# Designing a minibinder against a DUF3248 domain-containing protein

Target, a DUF3248 domain-containing protein or one domain of it: MDDTLRHQIDLAAFPADVQVTHVPGPGVVLRATREGRGLELQVTPDAQRIYGEGPALSAALAQLKQAAAQGLPEAHPDGSFERLVFIGD

Starting minibinder, 93 residues: SMSKALKKKIKALKKAFKAARRGGNGGGDDDDDDEDIDDLDIDADGLTEEVVEDFANFAAEILLSADDLSLEEFNYLRRVAARLLRKLRKALQ

Co-folded model of the target and the binder:
């Protein structure tokens, strides 16, 4: 994981029982997990262009943090997680 | 019927947007909350990529500290921020 990305994740201050990782995908894909629950959020290149790379990452982390606070969805039967696309709109 | 917390955050975004639109220096006036952002004149003379990026950073900070909002309120705030950013980006090009 990139040190800059790790720093931004730390700054977002997720609950201690939530793991946030960078996973493969187009743009930047972030995964928040808690026990058997998780959610992935894809930051598209268009979102990076609209917000700027740093602010797009911060805004996406805010969305993941809010989702973690409301309750992360269960993993699919095959072990994969729901993936949402972060778009500026 | 927006919550008090949501109204405050939207007001902060509108104020920052008006300041950014004026090239970062025009924020002397205190605006009330009934101003229509769709009617705002966008003057590109003072607008730079740095000013737009400063607004984007400010908006992201508001979103990161919005743990007092419901998910629905948070998503509304995020969409307002994105819409304002698009307006600034269009004006910049």
């Amino acid at each position: 994981m990139d040190d800059t990305l790790r720093h931004q994740i730390d700054l977002a201050a997720f609950p201690a029982d939530v793991q946030v990782t960078h996973v493969p995908g187009p743009g930047v894909v972030l995964r928040a997990t808690r026990e058997g629950r998780g959610l992935e959020l894809q930051v598209t290149p268009d979102a990076q262009r609209i917000y700027g790379e740093g602010p797009a990452l911060s805004a996406a982390l805010a969305q993941l943090k809010q989702a973690a606070a409301q309750g992360l969805p269960e993993a699919h039967p095959d072990g994969s997680f729901e993936r949402l696309v972060f778009i500026g709109d | 019927s927006m919550s008090k917390a949501l109204k405050k955050k939207i007001k902060a975004l509108k104020k920052a947007f008006k300041a950014a639109r004026r090239g970062g220096n025009g924020g002397g006036d205190d605006d009330d909350d009934d101003e229509d952002i769709d009617d705002l004149d966008i003057d590109a003379d003072g607008l730079t990529e740095e000013v737009v990026e400063d607004f984007a950073n400010f908006a992201a900070e508001i979103l990161l500290s919005a743990d007092d909002l419901s998910l629905e309120e948070f998503n509304y705030l995020r969409r307002v921020a994105a819409r304002l950013l698009r307006k600034l980006r269009k004006a910049l090009q």

The site is mostly helical. It includes a hydrophobic patch at target Ile50, Tyr51 and Pro55, a more polar stretch at Gln63, Gln66 and Gln70, and the acidic loop residue Asp89. The binder meets it with helices 2 and 3 and the loop between them. All structures and outcomes here are computed, and none has been confirmed by experiment. Each variant is built on the best design so far, called the working design, and compared with it.

## Helix 3 and the loop before helix 2

The first variant combines L71F and R89M in helix 3. Binder Leu71 rests against target Gln66 and Gln70, while binder Arg89 lies against target Ile50 and hydrogen-bonds to its backbone. The pair ranks worse. The binder is no longer placed with confidence, so new contacts cannot be read. Methionine cannot donate arginine's side-chain hydrogen bond, but either substitution could be responsible.

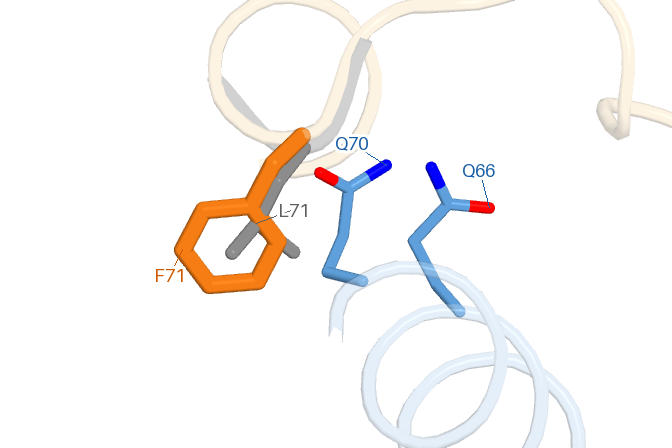
L71F overlaid on the working design's pose near target Gln66 and Gln70, with the old side chain gray, the new one orange and target residues blue. Here and below, any dashes link polar atoms that lie close in one sampled model; only those that persist from model to model count as bonds in the text.

G46A adds a methyl group to a binder loop glycine that has no steady contact with the target. It comes out behind in the prediction, with an uncertain pose. Contacts do not explain this, though the loop may need glycine's backbone freedom.

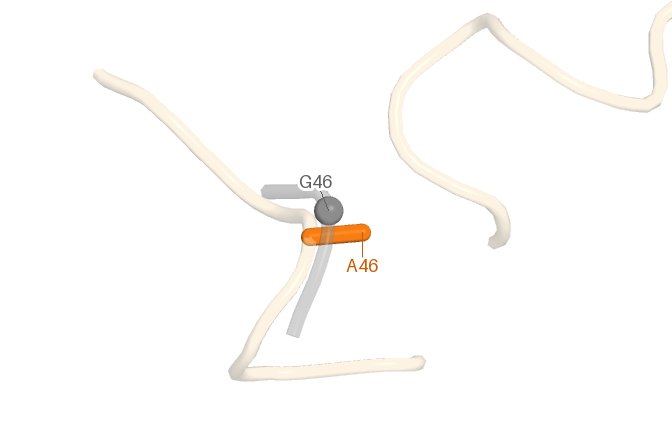
G46A overlaid on the working design's pose, with no target residue close enough to draw.

## The helix pair and its connecting loop

A56L and L63K both alter helix 2, where binder Ala56 sits against target Pro55 and binder Leu63 grazes target Ala59 and Ala62. The calculation disfavors the variant and finds no reliable placement. Leucine may crowd the proline, or lysine may bring a charge too near the nonpolar alanines.

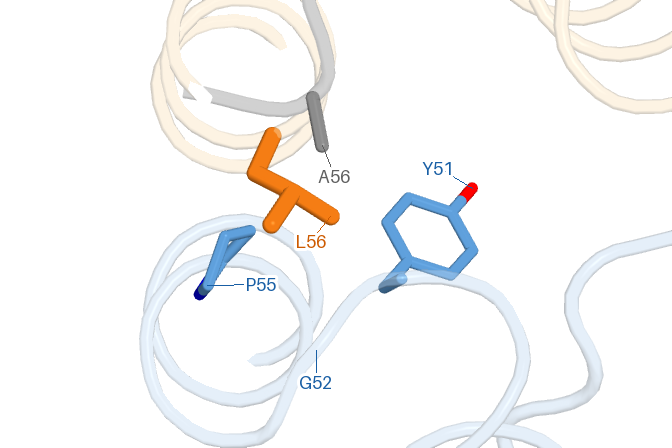
A56L overlaid on the working design's pose beside target Tyr51, Gly52 and Pro55.

Next come A66P and R79W. Binder Ala66, in the connecting loop, brushes target Gln66, and binder Arg79 in helix 3 just reaches target Asp89. This variant ranks worse, and its docking is uncertain. Proline could strain the loop, while tryptophan removes a possibly useful positive charge near the aspartate.

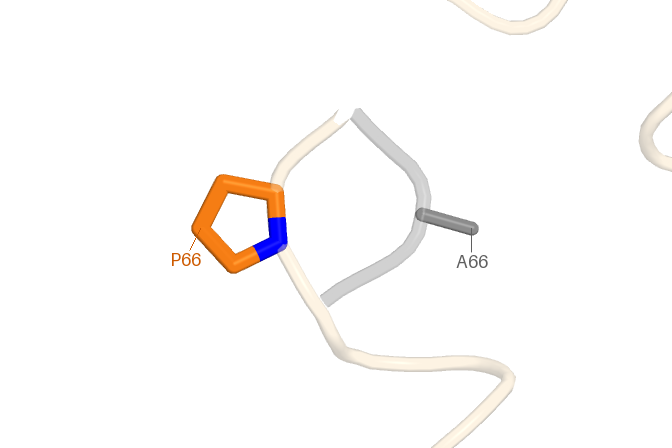
A66P overlaid on the working design's pose, with no target residue in drawing range.

N57T and F74T introduce threonine into both helices. Binder Asn57 skims target Pro55, whereas binder Phe74 lies across target Ala62, Gln63 and Gln66. The prediction puts the pair behind, without a dependable pose. Losing the broad aromatic surface is a plausible cause, although that substitution is not tested alone.

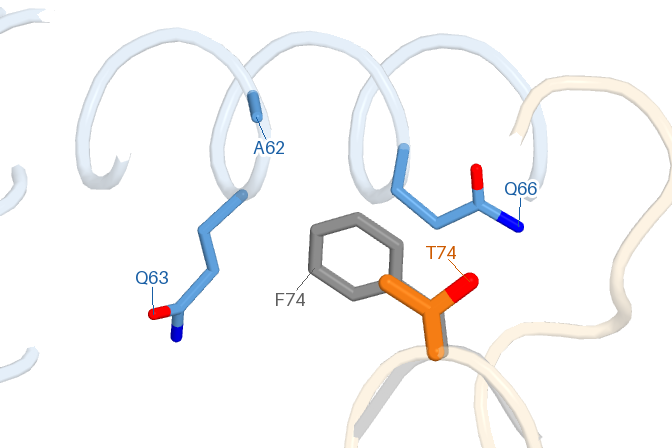
F74T overlaid on the working design's pose against target Ala62, Gln63 and Gln66.

L69N changes a binder loop residue that makes a backbone hydrogen bond with target Gln66. It is disfavored, and the complex becomes uncertain. A backbone bond does not itself require leucine, so the hydrophobic side chain may serve to hold the loop in shape.

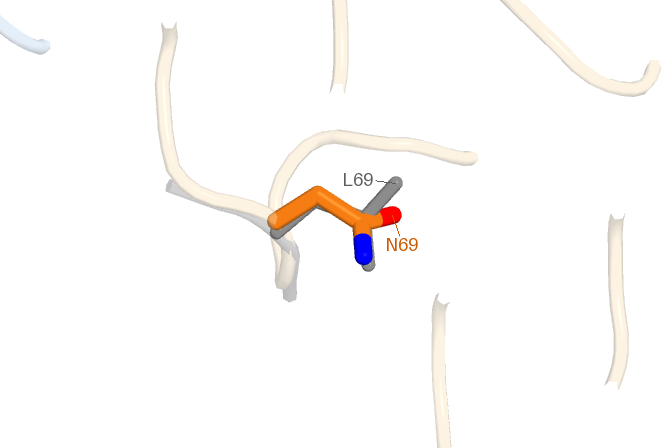
L69N, with no target residue near enough to show.

L64I comes with R86Y. In helix 2, binder Leu64 nestles against target Ala12 and Ala62, and in helix 3, binder Arg86 forms a salt bridge with target Asp89. Together the substitutions rank worse, with no trustworthy placement. Tyrosine cannot keep the salt bridge, and isoleucine's branching near the backbone may fit less well.

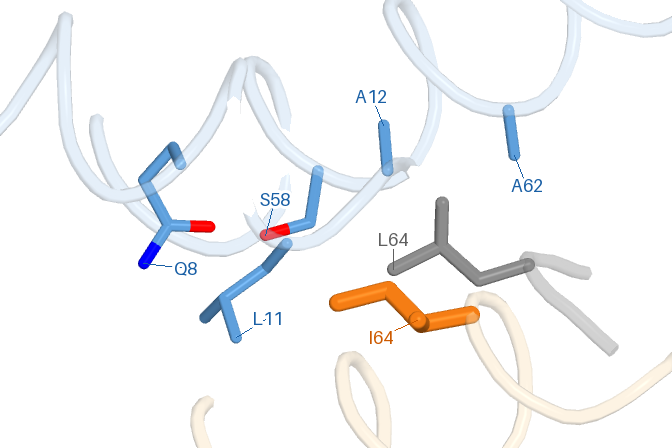
L64I among target Gln8, Leu11, Ala12, Ser58 and Ala62.

## The acidic loop and the rim of the site

E35V removes a charge from the binder's acidic loop, and V80L lengthens a side chain in helix 3. Neither original residue contacts the target steadily. The variant comes out ahead, and both substitutions enter the working design.

The new residues also lack steady target contacts, but the interface shifts. Binder Arg79 now rests against target Asp89, binder Leu85 reaches target Ile50, and binder Leu71 leaves target Gln66. The effect seems indirect, perhaps because leucine suits a helix better than valine, but neither substitution can be credited alone.

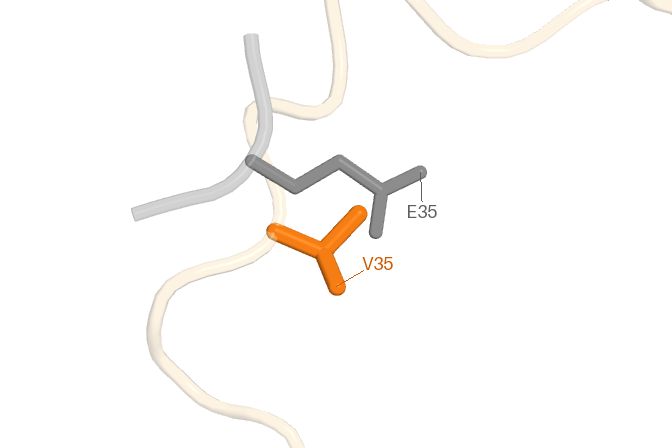
E35V, with no target residue close enough to draw.

## Facing the target's nonpolar surface

L85K puts a charge where binder Leu85 meets target Ile50 and Tyr51. It ranks far worse, and no reliable pose remains. The likely reason is the cost of burying lysine's charged tip against hydrophobic side chains.

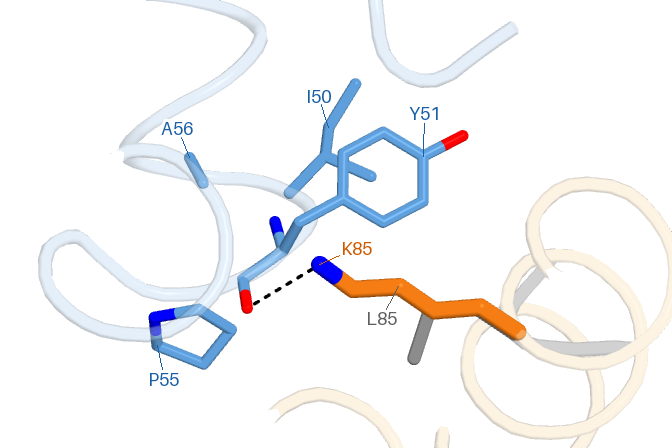
L85K near target Ile50, Tyr51, Pro55 and Ala56.

E53W and R79K replace binder Glu53, which lightly contacts target Pro55 from helix 2, and binder Arg79, which leans on target Asp89. The calculation strongly disfavors the pair and leaves its placement unresolved. Lysine preserves the positive charge, so the suspects are tryptophan's bulk, the lost glutamate and the loss of arginine's reach.

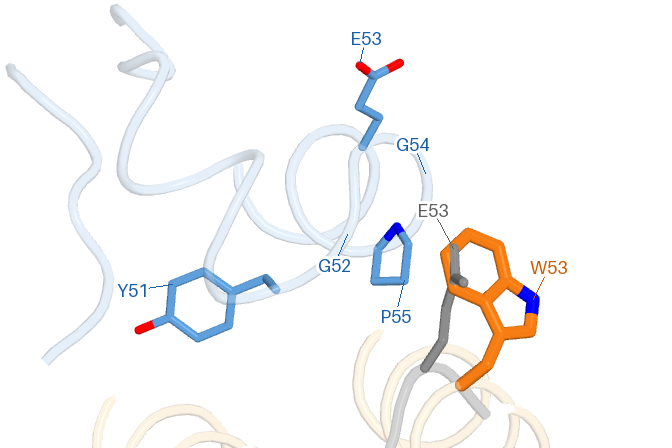
Binder substitution E53W beside target Tyr51, Gly52, Glu53, Gly54 and Pro55.

L64Y acts alone on the binder leucine that touches target Ala12 and Ala62. It falls far behind in the prediction, with no convincing docked arrangement. A long, rigid ring with a polar tip probably fits poorly against these alanines.

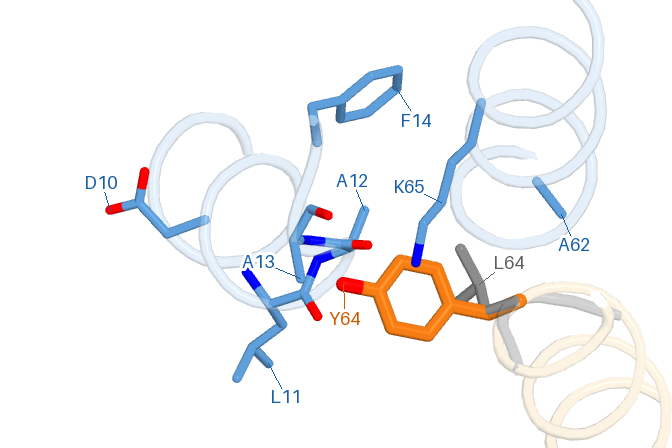
L64Y overlaid on the working design's pose, with target residues including Ala12, Phe14, Ala62 and Lys65.

L64N makes that same position polar, while A60F enlarges binder Ala60, a helix 2 residue lying against target Ser58. The result ranks far worse and cannot be placed confidently. Asparagine gives up hydrophobic contact and phenylalanine may push the helices apart, but their effects cannot be separated.

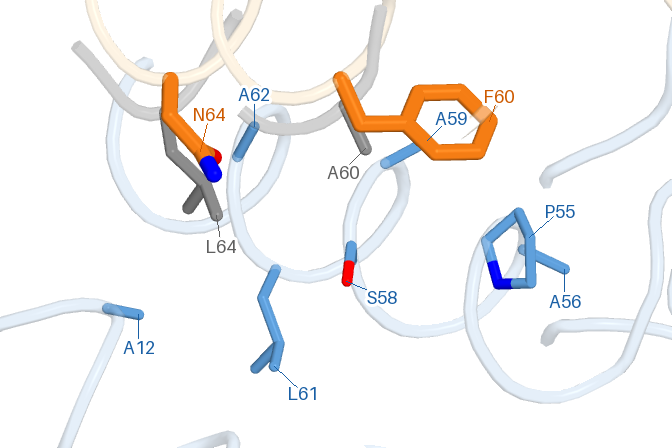
A60F and L64N, with target residues including Ala12, Ser58, Ala59 and Ala62.

A60L changes the alanine facing target Ser58 again, now with R78Y, which replaces a binder arginine resting on target Gln63. This variant is heavily disfavored, and its pose is unclear. Both results at binder position 60 fit a shortage of room, though each involves a second substitution.

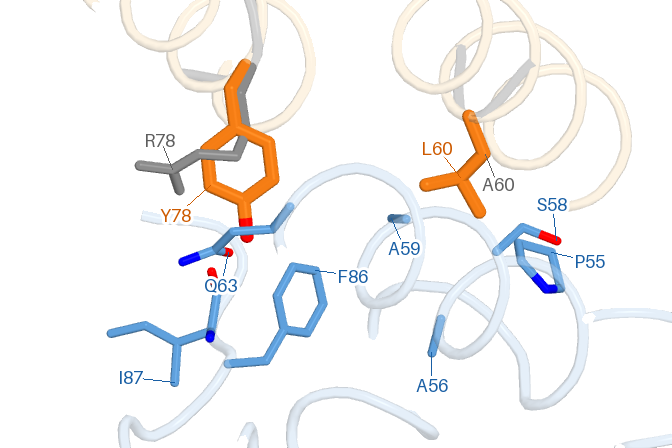
R78Y and A60L overlaid on the working design's pose, with target residues including Ser58, Ala59, Gln63 and Phe86.

A81V enlarges a binder alanine in helix 3 that has no steady target contact. It comes out far ahead and is carried into the working design. Val81 now presses against target Tyr51, and binder Arg89 gains a hydrogen bond to the backbone of target Arg49. The added methyl groups probably fill a gap beside the ring, which may also settle the end of the helix.

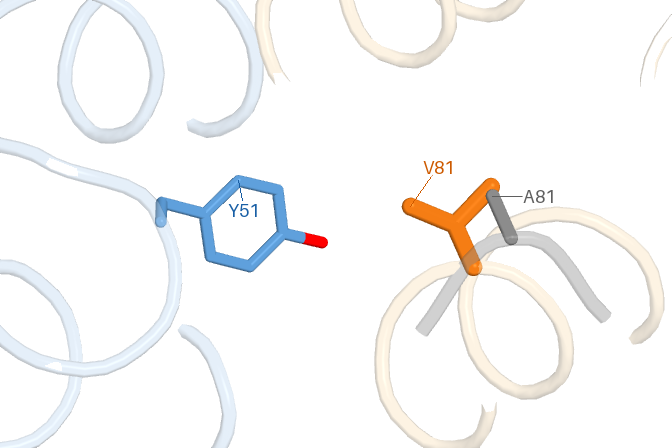
A81V next to target Tyr51.

A56V makes the same exchange in helix 2, where binder Ala56 now touches target Tyr51 and Pro55. It ranks far worse, without a reliable pose. This alanine is already in contact, so extra bulk probably has nowhere to go, a reading that also fits the variant containing A56L.

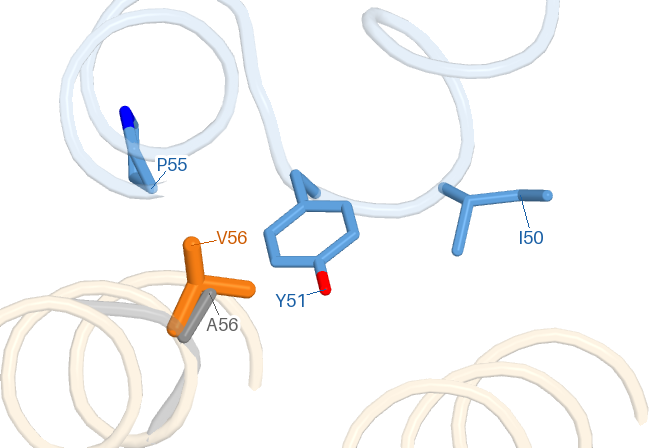
A56V overlaid on the working design's pose near target Ile50, Tyr51 and Pro55.

## The margins of helix 2 and the preceding loop

S65Q lengthens a polar binder residue in helix 2 that makes no lasting target contact. The ranking is essentially unchanged, and the substitution is not kept. Gln65 does not engage the target either, which probably explains the tolerance.

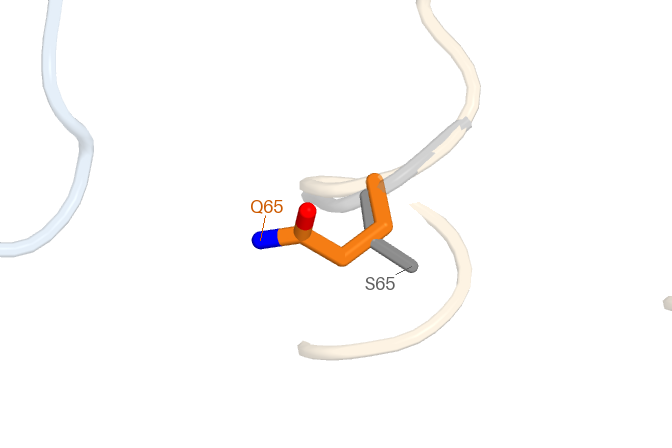
S65Q, with no target residue in drawing range.

D34G and D45E alter binder loop aspartates, neither in steady contact with the target. The variant comes out about level, so the working design stays as it is. The new residues remain off the interface, and an added contact between binder Leu64 and target Leu61 brings no evident benefit.

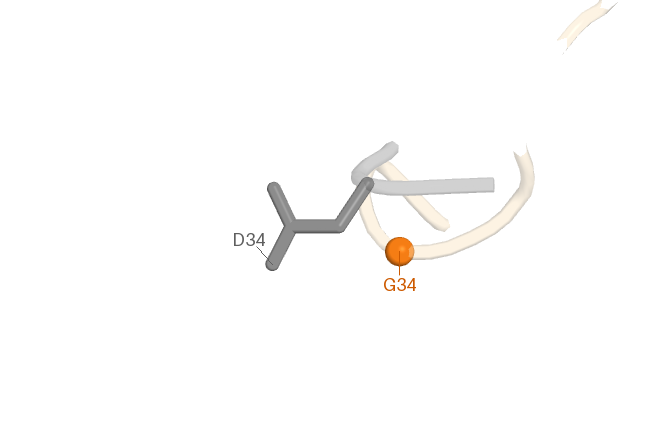
D34G, with no target residue near enough to show.

V51N and N57H both lie in helix 2, where binder Val51 has no steady target contact and binder Asn57 grazes target Pro55. The calculation shows no real preference, and neither is retained. Asn51 stays off the target, while His57 makes fuller contact with the proline. An extra contact therefore does not guarantee a better rank.

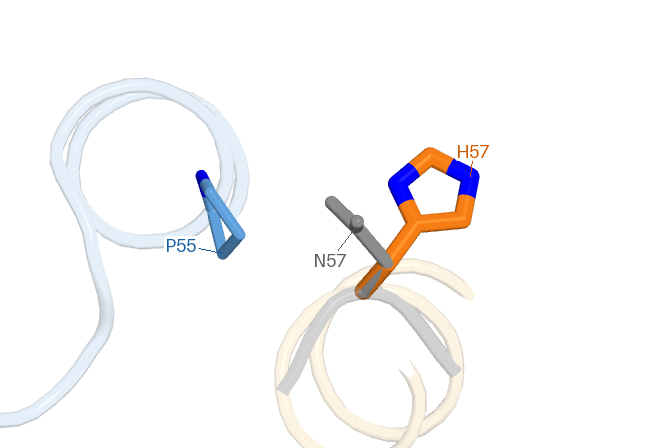
N57H beside target Pro55.

## What the target wants from a binder

The best design carries E35V, V80L and A81V. It ranks far better than the start, and its interface is predicted with confidence.

Final sequence: SMSKALKKKIKALKKAFKAARRGGNGGGDDDDDDVDIDDLDIDADGLTEEVVEDFANFAAEILLSADDLSLEEFNYLRRLVARLLRKLRKALQ

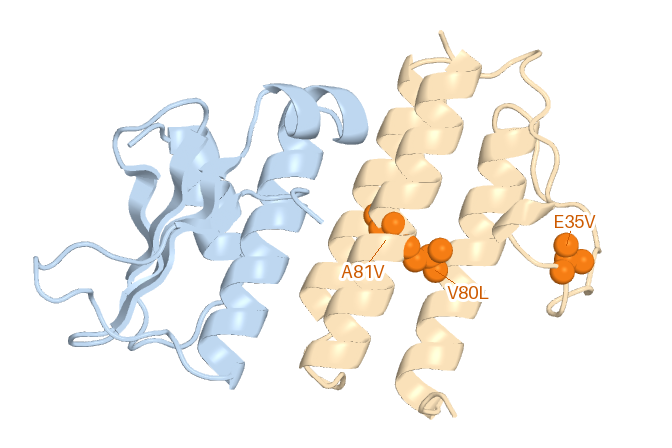
The final complex, with the target pale blue, the binder pale orange and side chains that differ from the start as orange spheres.

The predictions favor closely fitted hydrophobic side chains around target Tyr51, supplied by binder Val81, Leu85 and Ala56. Along helix 2, they favor keeping alanine at position 56 and probably at 60, with leucine at 64 against target Ala12 and Ala62.

The target's glutamine-rich stretch is met by the binder's aromatic Phe74, by Leu71, and by Leu69 with its backbone hydrogen bond. In the final model, binder Arg89 hydrogen-bonds to the backbone of target Arg49 and Ile50, binder Arg86 lies against Ile50, and binder Arg78 holds the salt bridge to target Asp89. The predictions support keeping these residues, although only Leu69 among them is tested alone.

They disfavor a charge at binder position 85, tyrosine at 64, asparagine at 69, alanine in place of Gly46, and added bulk where an alanine already meets the target. Extra size is favored where a modest nonpolar side chain can newly reach a hydrophobic surface, as binder Val81 does at target Tyr51.